A histidine on a strand of the target, a putative protease from Enterobacteriaceae, offers its backbone as a hydrogen-bonding partner beside a stretch of nonpolar helical surface. The starting design, a 73-residue minibinder, meets this site with two helices, a short strand and the adjoining loops.

Target sequence: MAERTGLIIPLTRSLMAQVNAQMRPHFSKLPDGFHIGLNISVSYINAPTFIDDCLHYQRGFEGKAVKLMLEITEQEPLLLNGAVVDKLNTLHSRGFSIALDNFGTGYSGLSCRHELVFDYIKIDQSFVGRVTGEAPTSKLLDCVIEMARTLSLRIIAEGVETEAQRDYLNRQSIHLLQGYYF

Starting binder: RRLVELYLLGDDDDDLVRILRPVARRIADELARVARRIVEDVDDDDRAALRAALDELLDGEFGISLGAYERRR

Backbone model:
């Protein structure tokens, strides 16, 4: 734990700096609403510099129609305490989008909805992999999609490997897709 | 899993893909370089454990997505 925290903070700071440095020459070529998602661990959220680091990162994109998104990748939902939620809501109020990763594990999604303001849920390959033909092999994916619509949340789908998966997700109006499909 | 993933982009976005692929490679290369330097700066006794922790972290929890916008067709 302490060793992972000692790695996460400097690596995430380096990633923020590199994203800005490498994207800056291309700002004029980015379409409006271009998304940049950054995986953030709860360990980093607890660091005293976290808010300031994120605001510094955001200033590197000032004047561009880029959507900066924080993706929460922590697997232990009990670590989403009130202090963590307050920091995330602060960044959301400053223009960051928030995505909850690994949705469907039963811990993070609905229990956080009351206090945390978030915009996306990410569904992983365990959901997407259930699409093997025209429709999924179970109704669980469809249930998650219906819930997201009811709560005005958008879905990001990971692990898209086949055209059938892309086509099904697109028919459900899910267009933010990640994966090795080519 | 790649450290830097691209959203799936349509055929109309060929120029953006040409921009983003080398950007993604440069970000990943620099991150790997920083990670290696962090590992090299610790005592020899701790280095193997730290390298193993880094490999595990980079394999599953750490990364960035460079994307475009919601596709319309």
């Amino acid at each position: 734990m302490a060793e992972r925290t000692g790695l996460i903070i400097p690596l995430t700071r380096s990633l923020m700096a590199q994203v800005n440095a490498q994207m800056r020459p291309h700002f004029s070529k980015l379409p409006d609403g271009f998304h940049i998602g950054l995986n953030i661990s709860v360990s980093y959220i607890n660091a005293p510099t976290f808010i300031d680091d994120c605001l510094h990162y955001q200033r590197g994109f000032e004047g561009k129609a880029v959507k900066l998104m924080l993706e929460i990748t922590e697997q232990e939902p009990l670590l989403l305490n009130g202090a963590v939620v307050d920091k995330l809501n602060t960044l959301h109020s400053r223009g960051f989008s928030i995505a909850l990763d690994n949705f469907g594990t039963g811990y993070s999604g609905l229990s956080c909805r009351h206090e945390l303001v978030f915009d996306y849920i990410k569904i992983d390959q365990s959901f997407v992999g259930r699409v093997t033909g025209e429709a999924p092999t179970s109704k669980l994916l469809d249930c998650v999609i219906e819930m997201a619509r009811t709560l005005s949340l958008r879905i990001i789908a990971e692990g898209v490997e086949t055209e059938a998966q892309r086509d099904y997700l697109n028919r459900q109006s899910i267009h933010l897709l990640q994966g090795y499909y080519f | 899993r790649r450290l830097v993933e691209l959203y799936l982009l349509g055929d109309d976005d060929d120029d953006l893909v040409r921009i983003l692929r080398p950007v993604a490679r440069r970000i990943a290369d620099e991150l790997a370089r920083v990670a290696r330097r962090i590992v090299e700066d610790v005592d020899d006794d701790d280095r193997a454990a730290l390298r193993a922790a880094l490999d595990e972290l980079l394999d599953g929890e750490f990364g960035i997505s460079l994307g475009a916008y919601e596709r319309r067709r």

Binder residues 63 to 68 pair with target His35, Gly37 and Asn39, while the binder helices cover target Leu7, Leu11, Val19, Met23 and Phe34. All structures and shifts in binding here come from computation, not experiment. Each mutant is built on, and compared with, the template, meaning the best design so far.

## Mutant 1

With p.Ala53Lys+p.Glu61Asn, the binder's predicted hold on the target is essentially unchanged. Binder Asn61 exchanges the glutamate's salt bridge with target Arg4 for a backbone hydrogen bond to target Asn39, and Lys53 brings a like charge near that arginine. The bridge therefore seems replaceable.

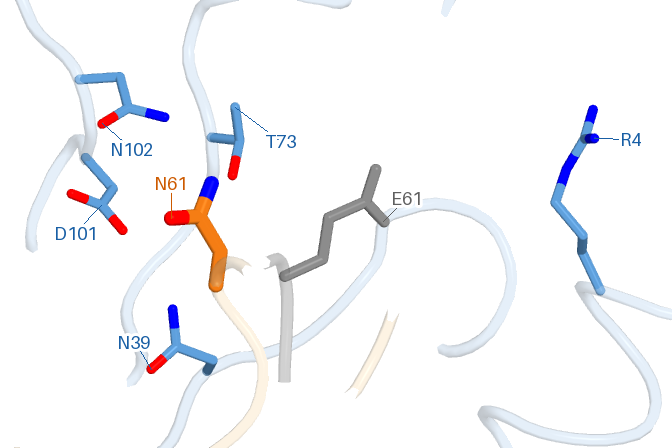
The p.Glu61Asn substitution, with the old side chain gray, the new one orange, and target residues including Arg4 and Asn39 blue. Each close-up shows one of several predicted models, with close polar atoms joined by dashes; the discussion ignores those that don't recur across predictions.

## Mutant 2

The model suggests that p.Val23Asn+p.Leu57Asp leaves affinity far lower than before. In the template, Val23 rests against target Gln22 and Met23, and Leu57 against target Arg4, Leu7 and Ile8. The mutant cannot be placed reliably, plausibly because polar groups are costly to bury on these patches.

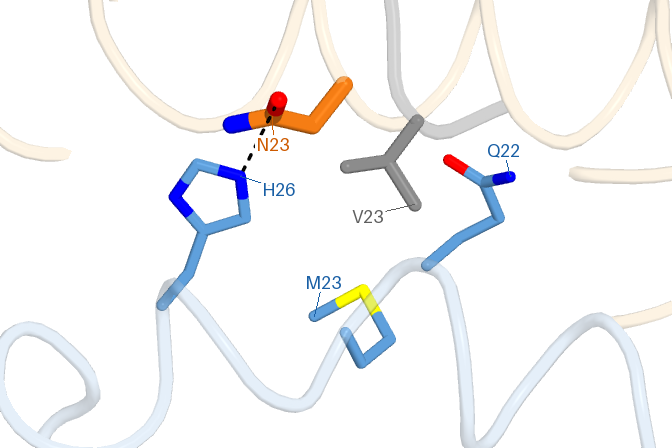
The site of p.Val23Asn, with target Gln22, Met23 and His26.

## Mutant 3

Engineered into the template, p.Leu16Tyr+p.Leu57Trp+p.Ser65Trp loosens predicted binding. Binder Trp65 keeps its strand pairing and reaches target Met69, Glu71 and Ile156. However, Tyr16 loses the leucine's contact with target Phe34, and Trp57 leaves target Arg4 and Leu7 for Leu11. These disturbances may outweigh the added surface.

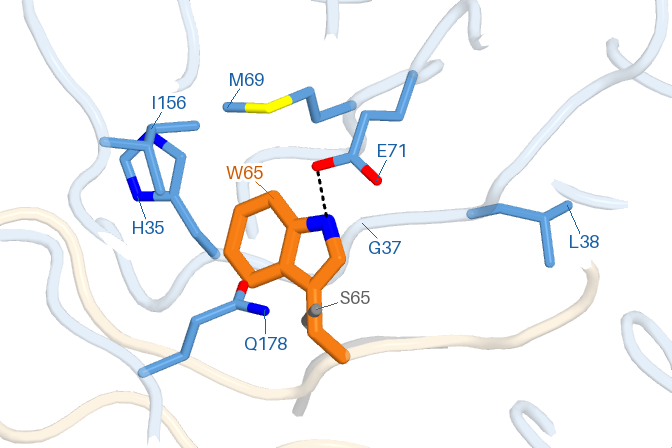
The p.Ser65Trp substitution among target His35, Gly37, Met69, Glu71 and Ile156.

## Mutant 4

With p.Ala68Ile+p.Glu70Asp, the modelled grip stays about the same. Binder residue 68 gives up hydrogen bonding to target His35 to lie against Pro31 and Phe34. The shorter Asp70 meets target His175 instead of pairing with Arg154, so new packing may offset lost polar bonds.

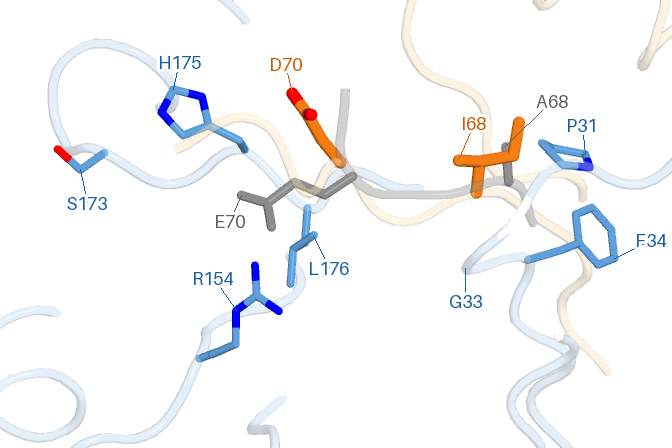
The p.Ala68Ile+p.Glu70Asp pair near target Pro31, Phe34, Arg154 and His175.

## Mutant 5

Modelling indicates that p.Tyr7Val+p.Leu31Ala+p.Glu56Asp leaves affinity roughly where it was. Binder Val7 retains contact with target Gln178 and adds Leu176. Binder positions 31 and 56 only graze the target before and after, which may explain why shortening them is tolerated.

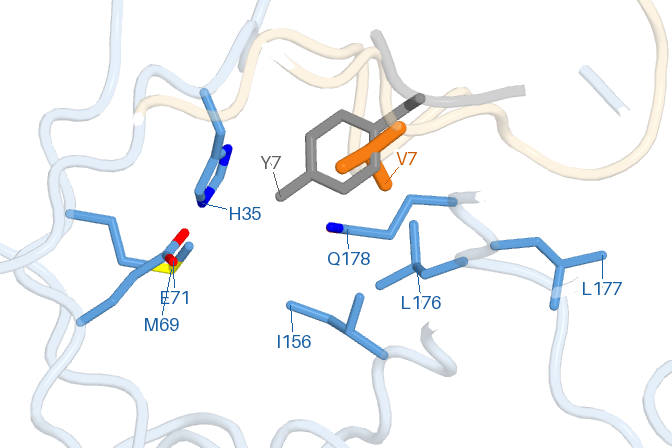
The p.Tyr7Val substitution beside target Leu176 and Gln178.

## Mutant 6

Introduced into the template, p.Arg1Leu+p.Leu31Trp+p.Gly67Tyr is expected to preserve binding. Binder Trp31 settles against target Leu11, Ser14 and Leu15, which the leucine only brushes, and hydrogen-bonds to the Leu11 backbone. Binder residue 1 stays free, and Tyr67 keeps the backbone bond to target His35. Lost packing at binder Leu8 may cancel any gain.

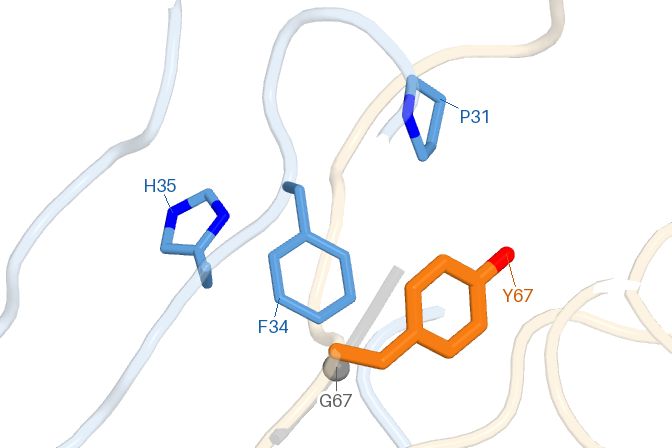
The p.Gly67Tyr substitution with target Pro31, Phe34 and His35.

## Mutant 7

With p.Glu5Lys+p.Leu8Tyr, the computed hold hardly moves. Binder residue 5, previously peripheral, forms a salt bridge with target Glu158 but also approaches the like-charged Lys122, effects that may balance. Binder Tyr8 keeps the backbone bond to target Leu177 while losing the leucine's fit against Val160 and Leu177.

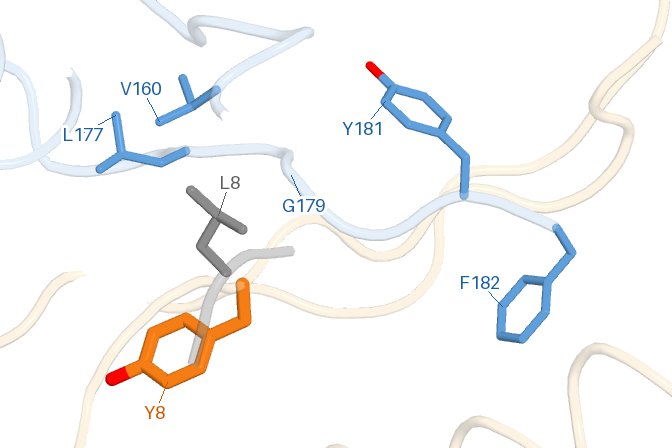
The p.Leu8Tyr substitution near target Val160, Leu177 and Phe182.

## Mutant 8

The model suggests that p.Leu57Pro+p.Leu66Phe leaves affinity much lower. Binder Phe66 extends from target Ile36 to Met23 and Phe34, but Pro57 replaces packing against target Arg4, Leu7 and Ile8 with a backbone hydrogen bond to the arginine. Proline also tends to disrupt helices, making it the likelier cause, although it is not tested alone.

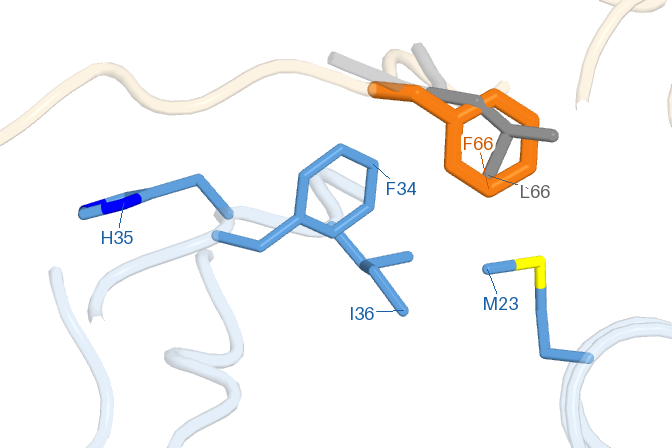
The p.Leu66Phe substitution among target Met23, Phe34 and Ile36.

## Mutant 9

Built into the template, p.Ile27His+p.Gly63Gln sharply weakens predicted binding. The template's Ile27 sits among target Gln18, Val19 and Gln22, and its Gly63 pairs with the backbone of target Asn39. No trustworthy arrangement emerges for the mutant, so a poor fit of polar histidine against the valine remains a conjecture.

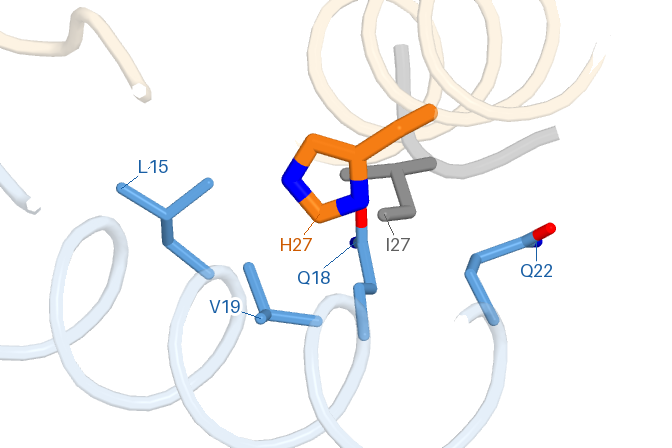
The site of p.Ile27His, with target Leu15, Gln18, Val19 and Gln22.

## Mutant 10

With p.Ile27Leu+p.Leu31Lys+p.Gly67Leu, the modelled hold loosens. Binder Leu27 keeps the isoleucine's partners, Lys31 leans on target Leu15, and Leu67 adds packing against target His35. The cost may lie in placing charge beside a nonpolar surface, or in the lost backbone bond between binder Leu8 and target Leu177.

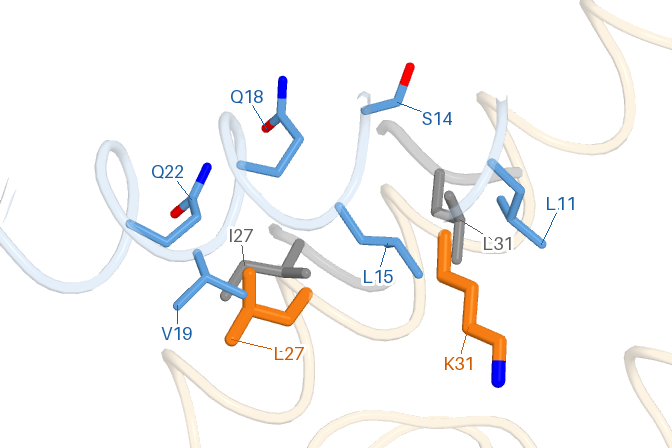
The p.Ile27Leu+p.Leu31Lys pair along target Leu15, Gln18, Val19 and Gln22.

## Mutant 11

By prediction, p.Leu31Gln+p.Gly63His+p.Ala68Val leaves affinity about level. Binder Gln31 gains hydrogen bonds to target Leu11, Ser14 and Leu15, and Val68 adds packing against target His35 and Ile156, but binder Leu8 loses its contacts. Binder His63 retains the backbone bond to target Asn39, suggesting that glycine is not essential there.

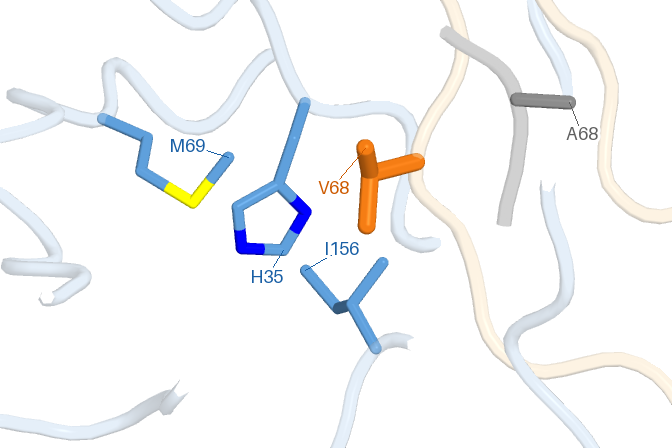
The p.Ala68Val substitution near target His35, Met69 and Ile156, with the old binder laid onto the new pose.

## Mutant 12

Added to the template, p.Leu16Lys+p.Glu56Lys+p.Glu70Asp greatly weakens computed binding. Binder Lys16 loses the leucine's contact with target Phe34, Lys56 puts positive charge near target Arg4, and Asp70 loses the salt bridge to target Arg154. Since mutant 4 tolerates Asp70, suspicion falls on the lysines.

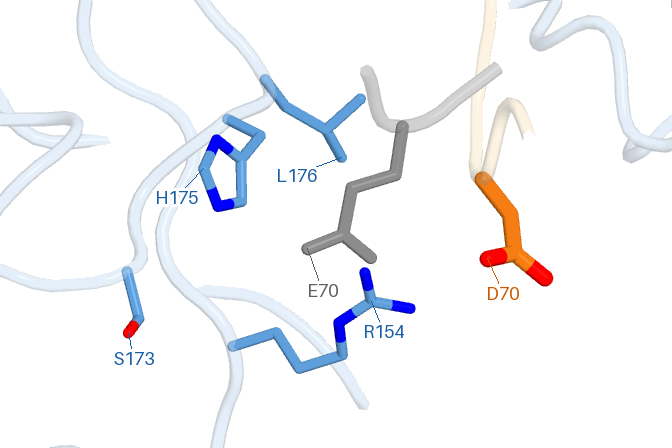
The p.Glu70Asp substitution with target Arg154 and His175.

## Mutant 13

With p.Leu8Trp+p.Glu61Tyr+p.Ile64Tyr, the predicted grip slackens. The binder shifts, carrying residue 8 from target Val160 and Leu177 to Pro31 and Phe34, and neither new tyrosine finds a lasting partner. The template's Ile64 nestles among target Leu15, Val19, Ile36 and Leu38, a pocket that may be too tight for tyrosine.

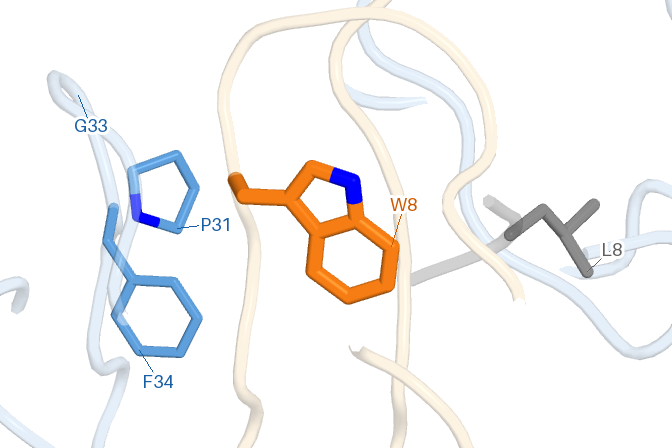
The p.Leu8Trp substitution near target Pro31 and Phe34, with the old binder laid onto the new pose.

## Mutant 14

The model suggests that p.Leu31Met+p.Phe62Leu+p.Ala68Phe leaves affinity higher than before. The binder's flexible Met31 turns glancing contact with target Leu11, Ser14 and Leu15 into close packing. Binder Leu62 keeps target Leu11, Thr12 and Leu15 and adds Ile8, while Phe68 lies against target His35, Tyr120 and Leu176. Better nonpolar coverage probably helps, though no single substitution can be credited. This mutant becomes the template.

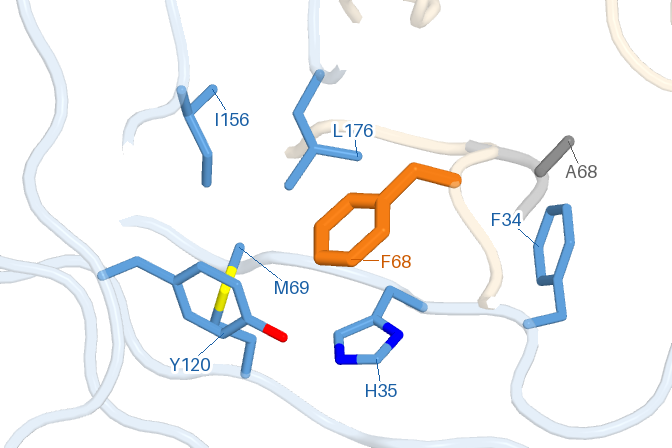
The p.Ala68Phe substitution among target His35, Tyr120 and Leu176.

## Mutant 15

Engineered into this template, p.Leu62Val+p.Tyr69Glu tightens predicted binding. Binder residue 69 leaves target Pro31 to form a salt bridge with Arg154 and contact His175 and Leu176. The smaller Val62 retains only target Leu11, which binder Leu54 and Leu57 now also reach. Charge pairing and repacking may both contribute, even though binder Phe68 releases target His35. Both substitutions are carried forward.

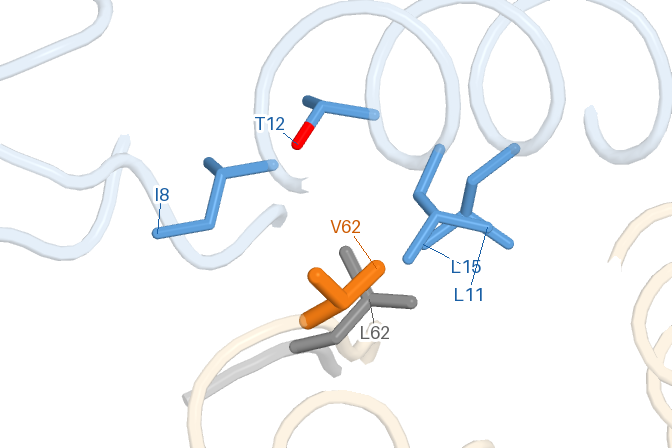
The p.Leu62Val substitution beside target Ile8, Leu11, Thr12 and Leu15.

## Mutant 16

With p.Leu6Pro+p.Ile19Met+p.Ala53Arg, the computed hold loosens. Binder Met19 keeps the isoleucine's contacts with target His26 and Lys29, and Arg53 remains marginal. Binder Pro6 gains target Phe182, but binder Arg2 and Leu8 lose target Tyr180 and Phe182, respectively, perhaps because proline distorts the short strand between them.

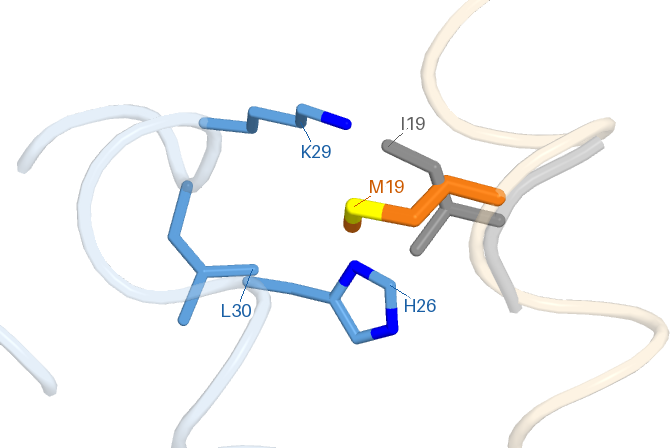
The p.Ile19Met substitution beside target His26, Lys29 and Leu30.

## What the target asks of a binder

The best design is mutant 15, which differs from the start by p.Leu31Met+p.Phe62Val+p.Ala68Phe+p.Tyr69Glu. Its predicted binding is far better than the starting design's, and its interface is modelled with confidence.

Final binder: RRLVELYLLGDDDDDLVRILRPVARRIADEMARVARRIVEDVDDDDRAALRAALDELLDGEVGISLGFEERRR

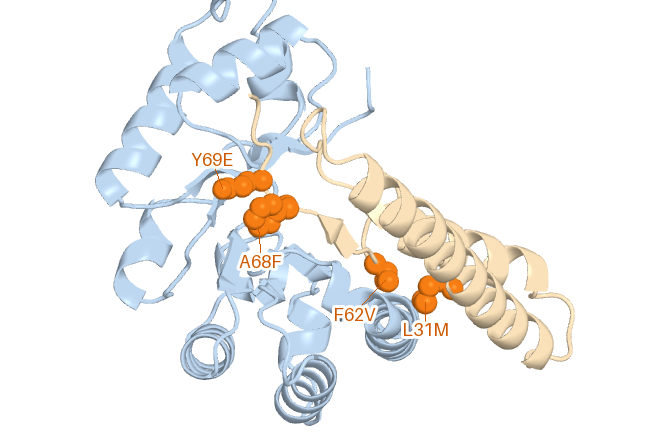
The final complex, with the target pale blue, the binder pale orange, and side chains that differ from the start as orange spheres.

The predictions favor an aliphatic face on the binder: Leu16 and Leu20 against target Phe34, Val23 and Ile27 against target Met23 and Val19, and Met31, Leu54, Leu57 and Val62 around target Leu11. They also favor a strand at binder positions 63 to 67 paired with target His35, Gly37 and Asn39, with Ile64 filling the adjacent pocket. Beyond it, the preferred combination is an aromatic residue at 68 near target Pro31 and Phe34 and an acidic one at 69 facing target Arg154.

Binder positions 31 and 68 accept varied side chains, but extra contacts alone do not ensure a predicted gain. Because the substitutions come in groups, the warnings are inferences: the predictions disfavor polar or charged residues on the aliphatic face, bulky aromatics at binder positions 16, 57 and 64, and proline within a helix or strand.